A tryptophan, lying in a β-strand among glutamates, arginines and aliphatic side chains, is the most distinctive residue of this site on a cellulose binding domain-containing protein from Actinoplanes. The binder was a 112-residue nanobody, numbered sequentially along its chain rather than by an antibody scheme. All structures and binding changes described here came from computation, and none was observed experimentally.

Target sequence: MSLVPSPSPSPSLSLSPTETRSFESTAATPSRTTRPPARNVTGQYRVLESYGDSFIGEVLLTNTTGAPQSWRVTVVVPASVTGLRTSWLESLPQPRHSVSGRTHTWTSTVDLAARSTGQLRFHFEHDGGAVSPSSCTVDGASCR

Starting nanobody sequence: EVQLVESGGGLVQAGGSLRLSCVASGITIKDLPMAWYRQPPGNERDWVATILLRFISYADSVKGRFTVSRDNAKNTLYLQMNSLEPEDTATYYCWDIARNIWGQGTLVTVSS

Predicted starting complex, target first:
Amino acid sequence: MSLVPSPSPSPSLSLSPTETRSFESTAATPSRTTRPPARNVTGQYRVLESYGDSFIGEVLLTNTTGAPQSWRVTVVVPASVTGLRTSWLESLPQPRHSVSGRTHTWTSTVDLAARSTGQLRFHFEHDGGAVSPSSCTVDGASCR
Amino acid sequence: EVQLVESGGGLVQAGGSLRLSCVASGITIKDLPMAWYRQPPGNERDWVATILLRFISYADSVKGRFTVSRDNAKNTLYLQMNSLEPEDTATYYCWDIARNIWGQGTLVTVSS
């Protein structure tokens, strides 16, 4: 797979208790506060149907804000998932998809409209084992 | 060779009904994920309905008026369209989701 995601870096989640001093310069209070930004687009994962050697899953994306929002979904599949047959976003412009190992990433190409949803669906092959993802995030925040 | 061929389109007055067919060859569509999309003149393709084994979903604009079904003996996917409106005018396509194969489409024109 030669496509790579946008160069935007992932946010870092760091919970340091307070040290407030530290590096010179200024390292003050621990970083921080780097709670992830408010979740502008959230995701809910579910398996829609299973077919023995494959299944269709969905991340339901929800933008509850008053502005269009970009989004990035990351799904790490369990080892029992042996490949992706196809993925698609219902009724919306298609995202860019990439994969590295068991990590699949979809990045919006057109923002998800204010106060709207998107149904990102994917058809994975599996060997009969678990189909729940090891991890599912939207913009770094866990899917429900 | 896998092919999907839609048929059943035509001219119909608003309020009328049509049933579209999508006949598959080269594969058996029993239990395969399939969908209907439509392309209004001058516009992009819009989702109409998705049918999996048991899960069925519809676009809001067609809920209650359109019904998707399949007949495994005829290897055919159907779209029953009732209470048609001029906004339903489009070329209708079926889609084999797993293979990413589209049919060539059938034109539906709803006159007011």

In the starting complex, CDR2 lay along a target strand. Binder L53, R54 and F55 made backbone hydrogen bonds to target E49, while binder L52 packed against target L48, E49 and I56. Binder W47 (framework) and T50 (CDR2) hydrogen-bonded to target E90. In CDR1, P33 rested on target I56 and H123, and in CDR3, I97 met the tryptophan, W88. Each trial introduced binder substitutions into the best design so far, termed the parent sequence, and was compared with it.

In trial 1, R54Y+F55D greatly lowered predicted affinity. Both CDR2 residues had bonded to target E49 through the backbone, and F55 had also packed on L48 and E49. The variant could not be placed reliably, but removing a positive charge and adding a negative one beside a glutamate may have been unfavorable.

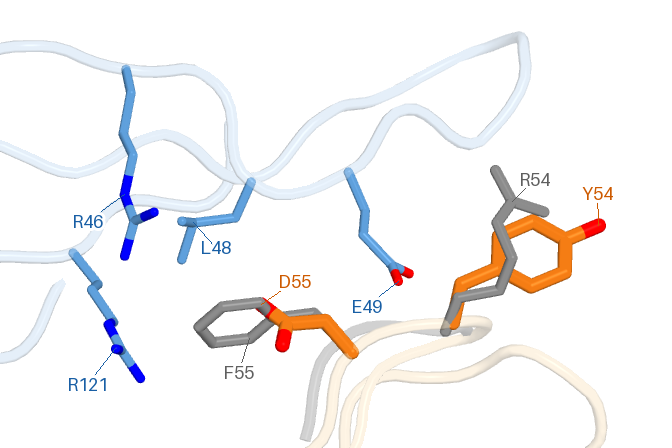
R54Y+F55D overlaid on the parent pose near target L48 and E49, with old side chains gray, new ones orange and target residues blue. Throughout, dashed lines are the polar contacts of just the one model drawn; the discussion ignores those that don't recur across predictions.

Trial 2, T50L+F55K, was also expected to reduce affinity sharply, and gave no dependable pose. Leucine lacks the hydroxyl with which T50 could bond to target E90, and lysine put a charge where F55 had covered target L48.

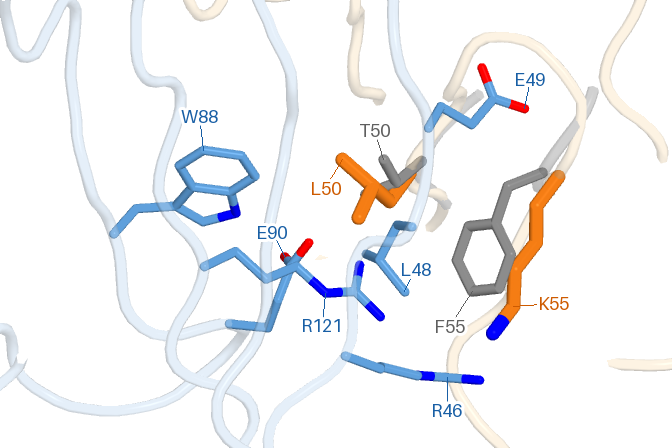
T50L+F55K overlaid on the parent pose, with target L48, E49 and E90.

With T50V+W95F in trial 3, predicted binding was much reduced and the placement uncertain. Valine has the shape of threonine but no side-chain donor for target E90. W95, in CDR3, had only grazed target W88, which suggested the lost hydroxyl as the cause without establishing it.

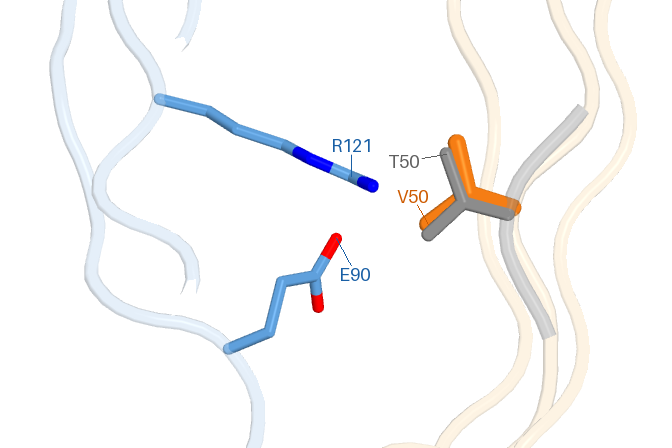
T50V overlaid on the parent pose beside target E90 and R121.

Predicted affinity was far lower for P33I+S57W in trial 4, which yielded no convincing complex. The compact proline had fitted against target I56 and H123, and S57, in CDR2, had just reached R121. Either larger replacement may have crowded the interface.

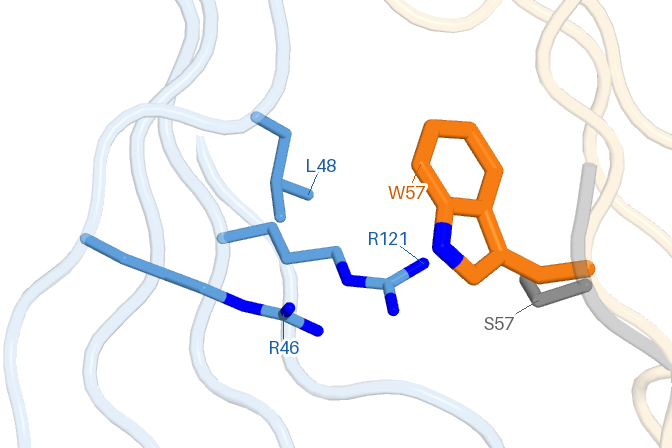
S57W overlaid on the parent pose near target R46, L48 and R121.

Trial 5 introduced L52I+I97L, and predicted binding fell steeply. These isomer exchanges preserved hydrophobicity but moved the branch points of the side chains facing target L48, E49 and I56 (position 52) and W88 (position 97). Shape probably mattered, although no reliable pose was available to show how.

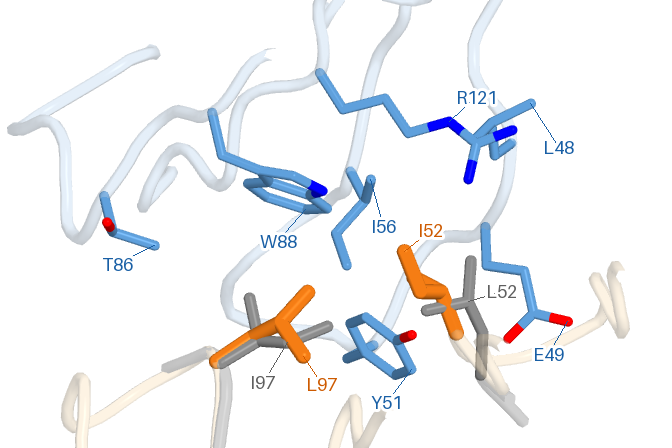
L52I+I97L overlaid on the parent pose among target L48, E49, I56 and W88.

In trial 6, L52S+F55Y was expected to reduce affinity greatly, and the binding mode was unresolved. Serine is too short to reproduce the packing of L52 on target L48 and I56, while tyrosine added a hydroxyl to a ring that had lain against L48 and E49.

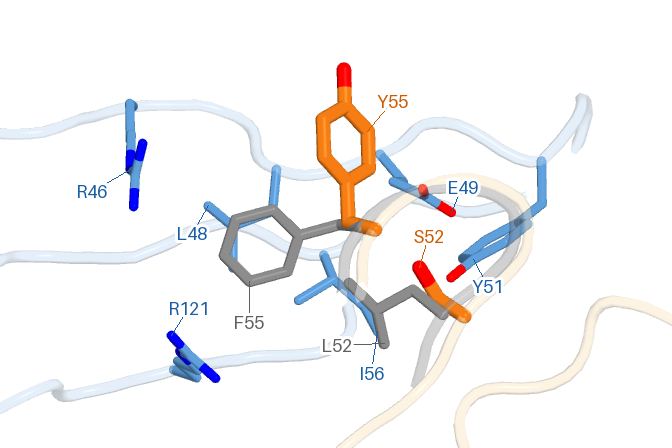
L52S+F55Y overlaid on the parent pose, with target L48, E49 and I56.

D31Y+R54D lowered predicted affinity in trial 7, though less drastically than the preceding variants. D31, in CDR1, had made no persistent target contact, whereas R54 had bonded to target E49 through its backbone. The new pose was uncertain, but an aspartate there might be repelled by the glutamate.

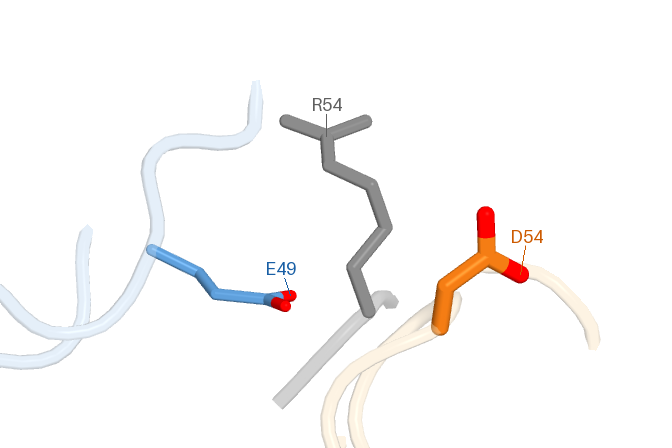
R54D overlaid on the parent pose next to target E49.

For T50N+L52M in trial 8, predicted binding was strongly reduced, again without a trustworthy pose. Asparagine can donate hydrogen bonds and methionine is hydrophobic, yet their different reach may have suited neither target E90 nor the L48 and I56 surface. The starting design thus remained the parent sequence.

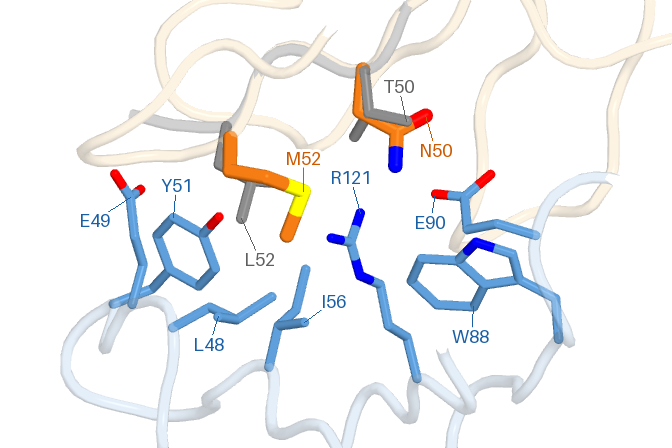
T50N+L52M overlaid on the parent pose near target L48, I56 and E90.

In trial 9, F55L+A98D raised predicted affinity by a large margin. L55 kept the packing on target L48 and E49 and the backbone bond to E49. In CDR3, A98 had scarcely reached target R85, whereas D98 packed on R85 and H123 and hydrogen-bonded to H123, plausibly because a carboxylate suits an arginine and histidine pair. The pose shifted, adding packing of binder D31 on target Y51 and of binder L53 on E49. The contributions of the substitutions could not be separated, and both entered the parent sequence.

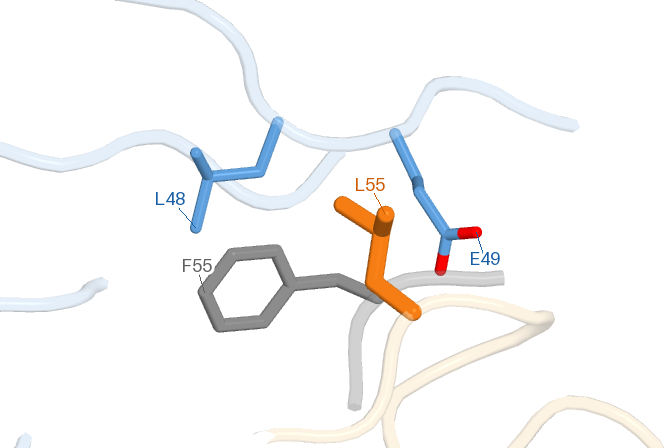
F55L beside target L48 and E49, with the earlier binder overlaid on the new pose.

Predicted binding improved with L53M+I97F in trial 10. M53 retained the backbone bond to target E49 and the packing on Y51, but not the packing on E49. F97 lay against target W88, as isoleucine had, and in the shifted pose gained a backbone hydrogen bond to T86. An aromatic ring may complement the broad indole better than a branched chain does. This variant became the parent sequence.

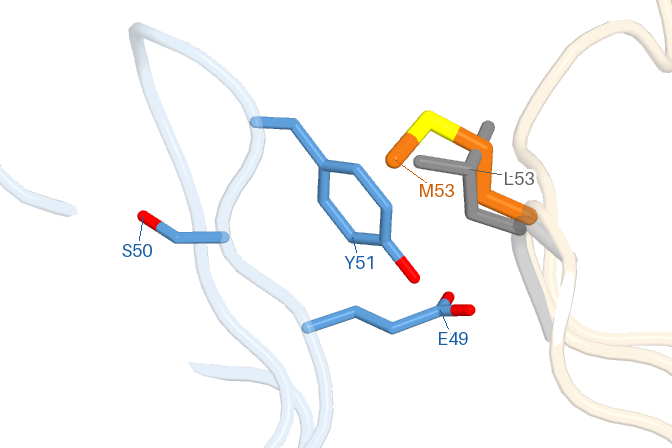
L53M near target E49, S50 and Y51, with the earlier binder overlaid on the new pose.

Trial 11, T50S+F97M, gave a much lower predicted affinity. S50 still hydrogen-bonded to target E90 but, lacking the methyl group, no longer packed on it. M97 kept the contacts with T86 and W88. As the pose shifted, binder P33 lost its packing on W88, while D98 gained packing on H123. The hydrogen bonds at the substituted positions survived, so poorer packing was a plausible explanation.

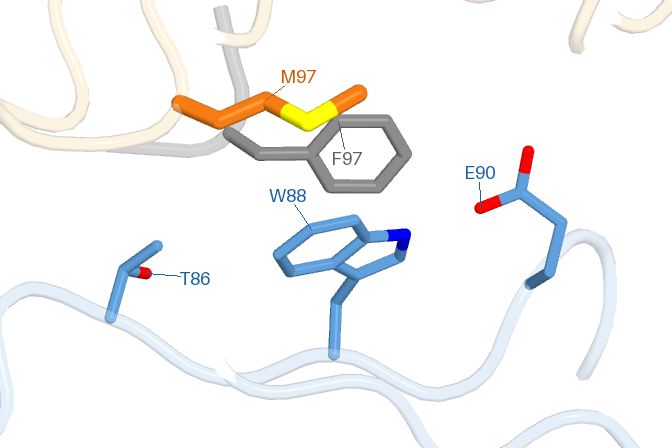
F97M with target T86, W88 and E90.

In trial 12, D31N+R54Y was expected to reduce affinity substantially. Position 31 lost its marginal contact with target Y51, and Y54 packed on E49 in place of the backbone bond made by arginine. The nanobody adopted a different pose, suggesting that the original pairing of CDR2 with the strand had been disturbed.

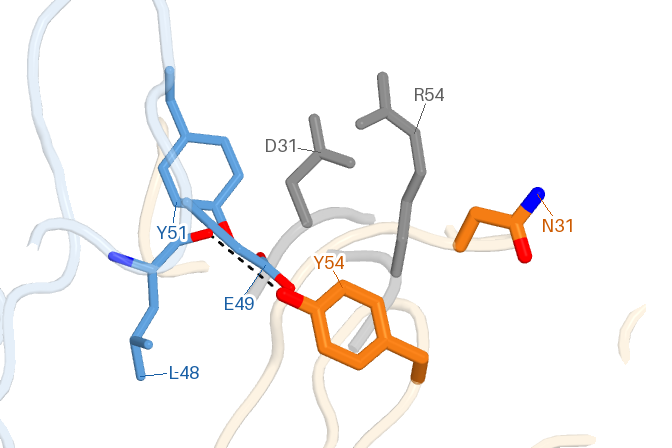
D31N+R54Y with target L48, E49 and Y51.

M53E+R54H, in trial 13, left predicted binding far weaker and the complex poorly defined. M53 had packed on target Y51, and both residues had made backbone bonds to E49. Introducing a glutamate while removing an arginine made the loop more negative, probably a poor match for E49.

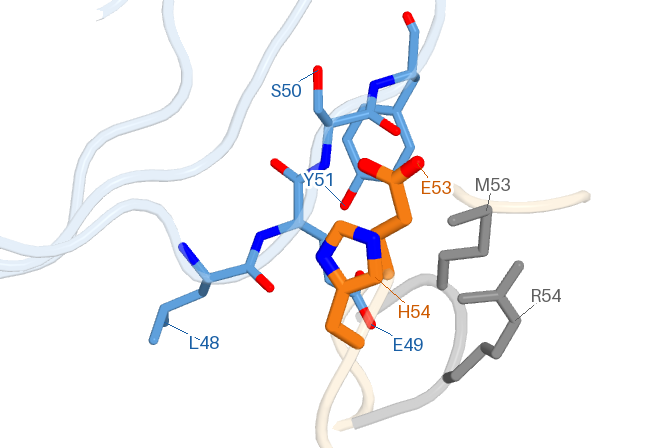
M53E+R54H overlaid on the parent pose along target L48, E49, S50 and Y51.

Predicted affinity dropped markedly with S57G+I101D in trial 14. Glycine gave up a glancing contact with target R121, and position 101, in CDR3, had no lasting target contact before or after. However, the pose shifted and binder D98 lost both its packing on R85 and its bond to H123. The effect may have been indirect, for example through a second acidic residue altering CDR3.

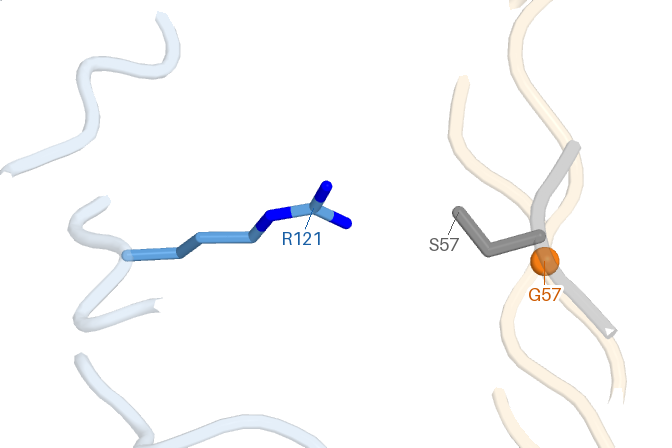
S57G near target R121.

Trial 15 tested M53L+L55F, for which predicted binding was greatly reduced. No reliable pose emerged to replace the backbone bonds to target E49 or the packing of M53 on Y51 and L55 on E49. The substitutions restored the starting CDR2 while retaining F97 and D98, so the CDR3 changes alone did not account for the earlier gains. M53, L55 or both evidently contributed.

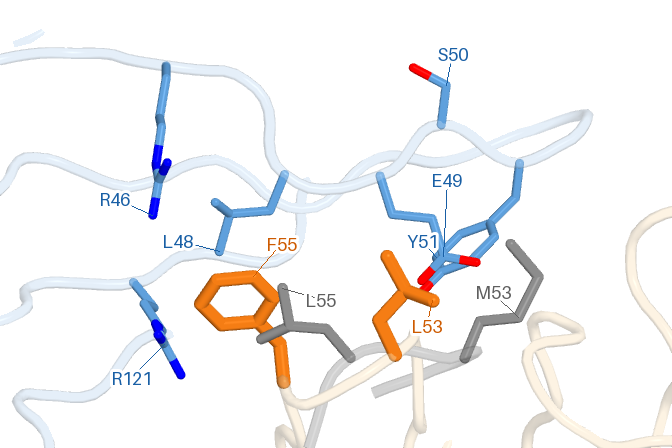
M53L+L55F with target L48, E49 and Y51.

In trial 16, L32A+I101L was expected to enhance affinity. Neither position 32, in CDR1, nor position 101 contacted the target consistently in either design, so direct contacts did not explain the result. The pose shifted, perhaps because the loops settled differently. Both substitutions were carried into the parent sequence.

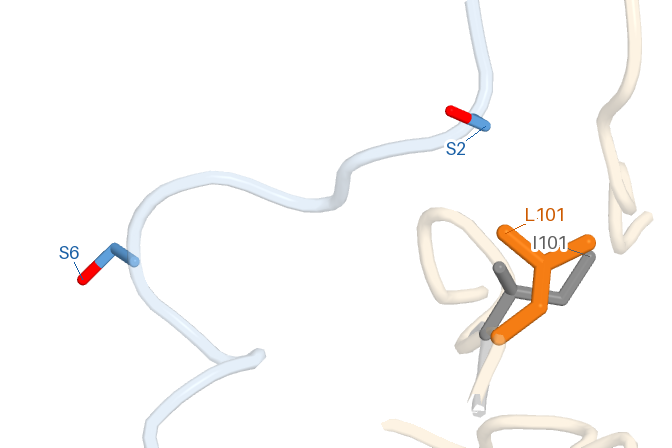
I101L with target S2 and S6.

With T50R+R54D in trial 17, predicted affinity was much lower and no pose could be assigned with confidence. Although arginine complements the charge of target E90, it may have been too long for the space where threonine both bonded and packed. D54 again placed an acid near target E49.

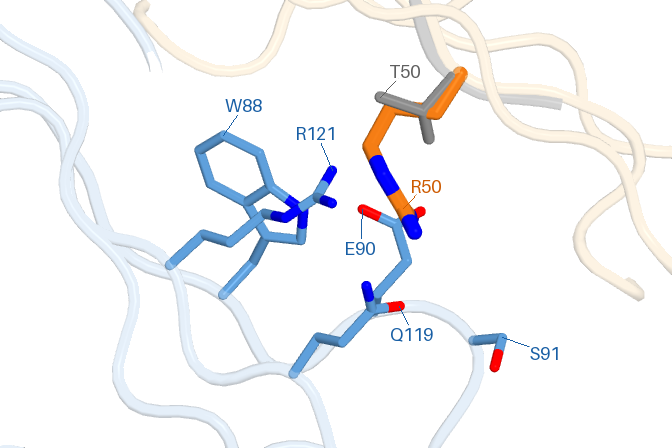
T50R overlaid on the parent pose near target W88, E90 and R121.

In trial 18, L52D+D98E strongly reduced predicted binding. L52 had packed on target L48, E49, I56 and W88. D52 kept I56 and W88 but exchanged the others for packing and a hydrogen bond with H123. E98 formed a salt bridge with R85 and gave up its bond to H123. The shifted pose added packing of binder P33, T50 and M53 on target T86, W88 and H123, respectively, but broke the P33 contact with I56, the W47 bond to E90 and the M53 backbone bond to E49. The new polar contacts apparently did not offset these losses and a charge placed on a hydrophobic surface.

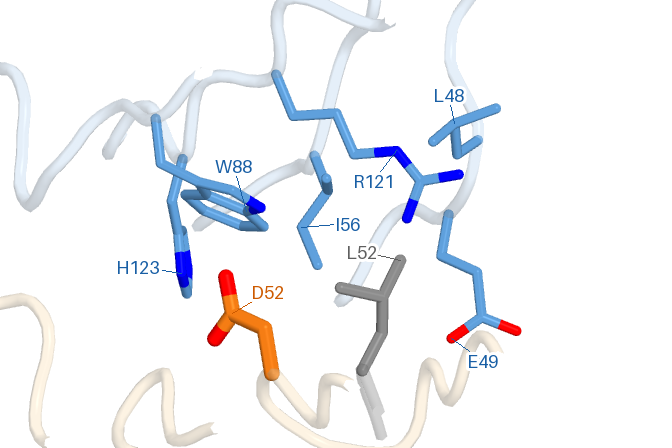
L52D among target L48, E49, I56, W88 and H123.

The best design overall came from trial 16 and carried L32A+L53M+F55L+I97F+A98D+I101L. Its predicted affinity was far higher than that of the starting nanobody, and its interface was modelled with confidence.

Final nanobody sequence: EVQLVESGGGLVQAGGSLRLSCVASGITIKDAPMAWYRQPPGNERDWVATILMRLISYADSVKGRFTVSRDNAKNTLYLQMNSLEPEDTATYYCWDFDRNLWGQGTLVTVSS

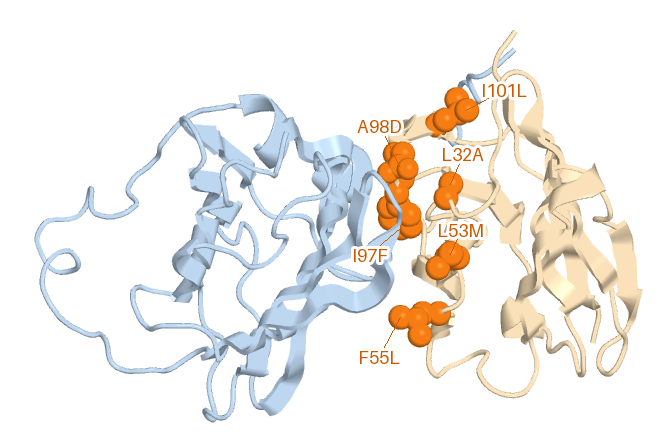
The whole final complex, with the target pale blue, the binder pale orange and side chains that differ from the start as orange spheres.

Because substitutions were always tested in pairs, preferences at single positions remained inferences. The predictions favored a CDR2 whose backbone bonded to target E49 from positions 53 to 55, with methionine against Y51, arginine at 54 and leucine against L48. The hydrophobic surface of target L48, I56 and W88 was best served by binder L52, supported by P33 on I56 and W88 and by an aromatic F97 on W88. Target E90 favored binder W47 together with T50, which offered both a hydroxyl and a methyl group, and target R85 and H123 favored the short acidic side chain of D98.

The predictions argued against acidic residues at binder positions 52 to 55, and against every tested variant that replaced P33, T50, L52 or R54, even conservatively. They favored preserving the close packing and backbone bonds of this core over trading them for additional polar contacts.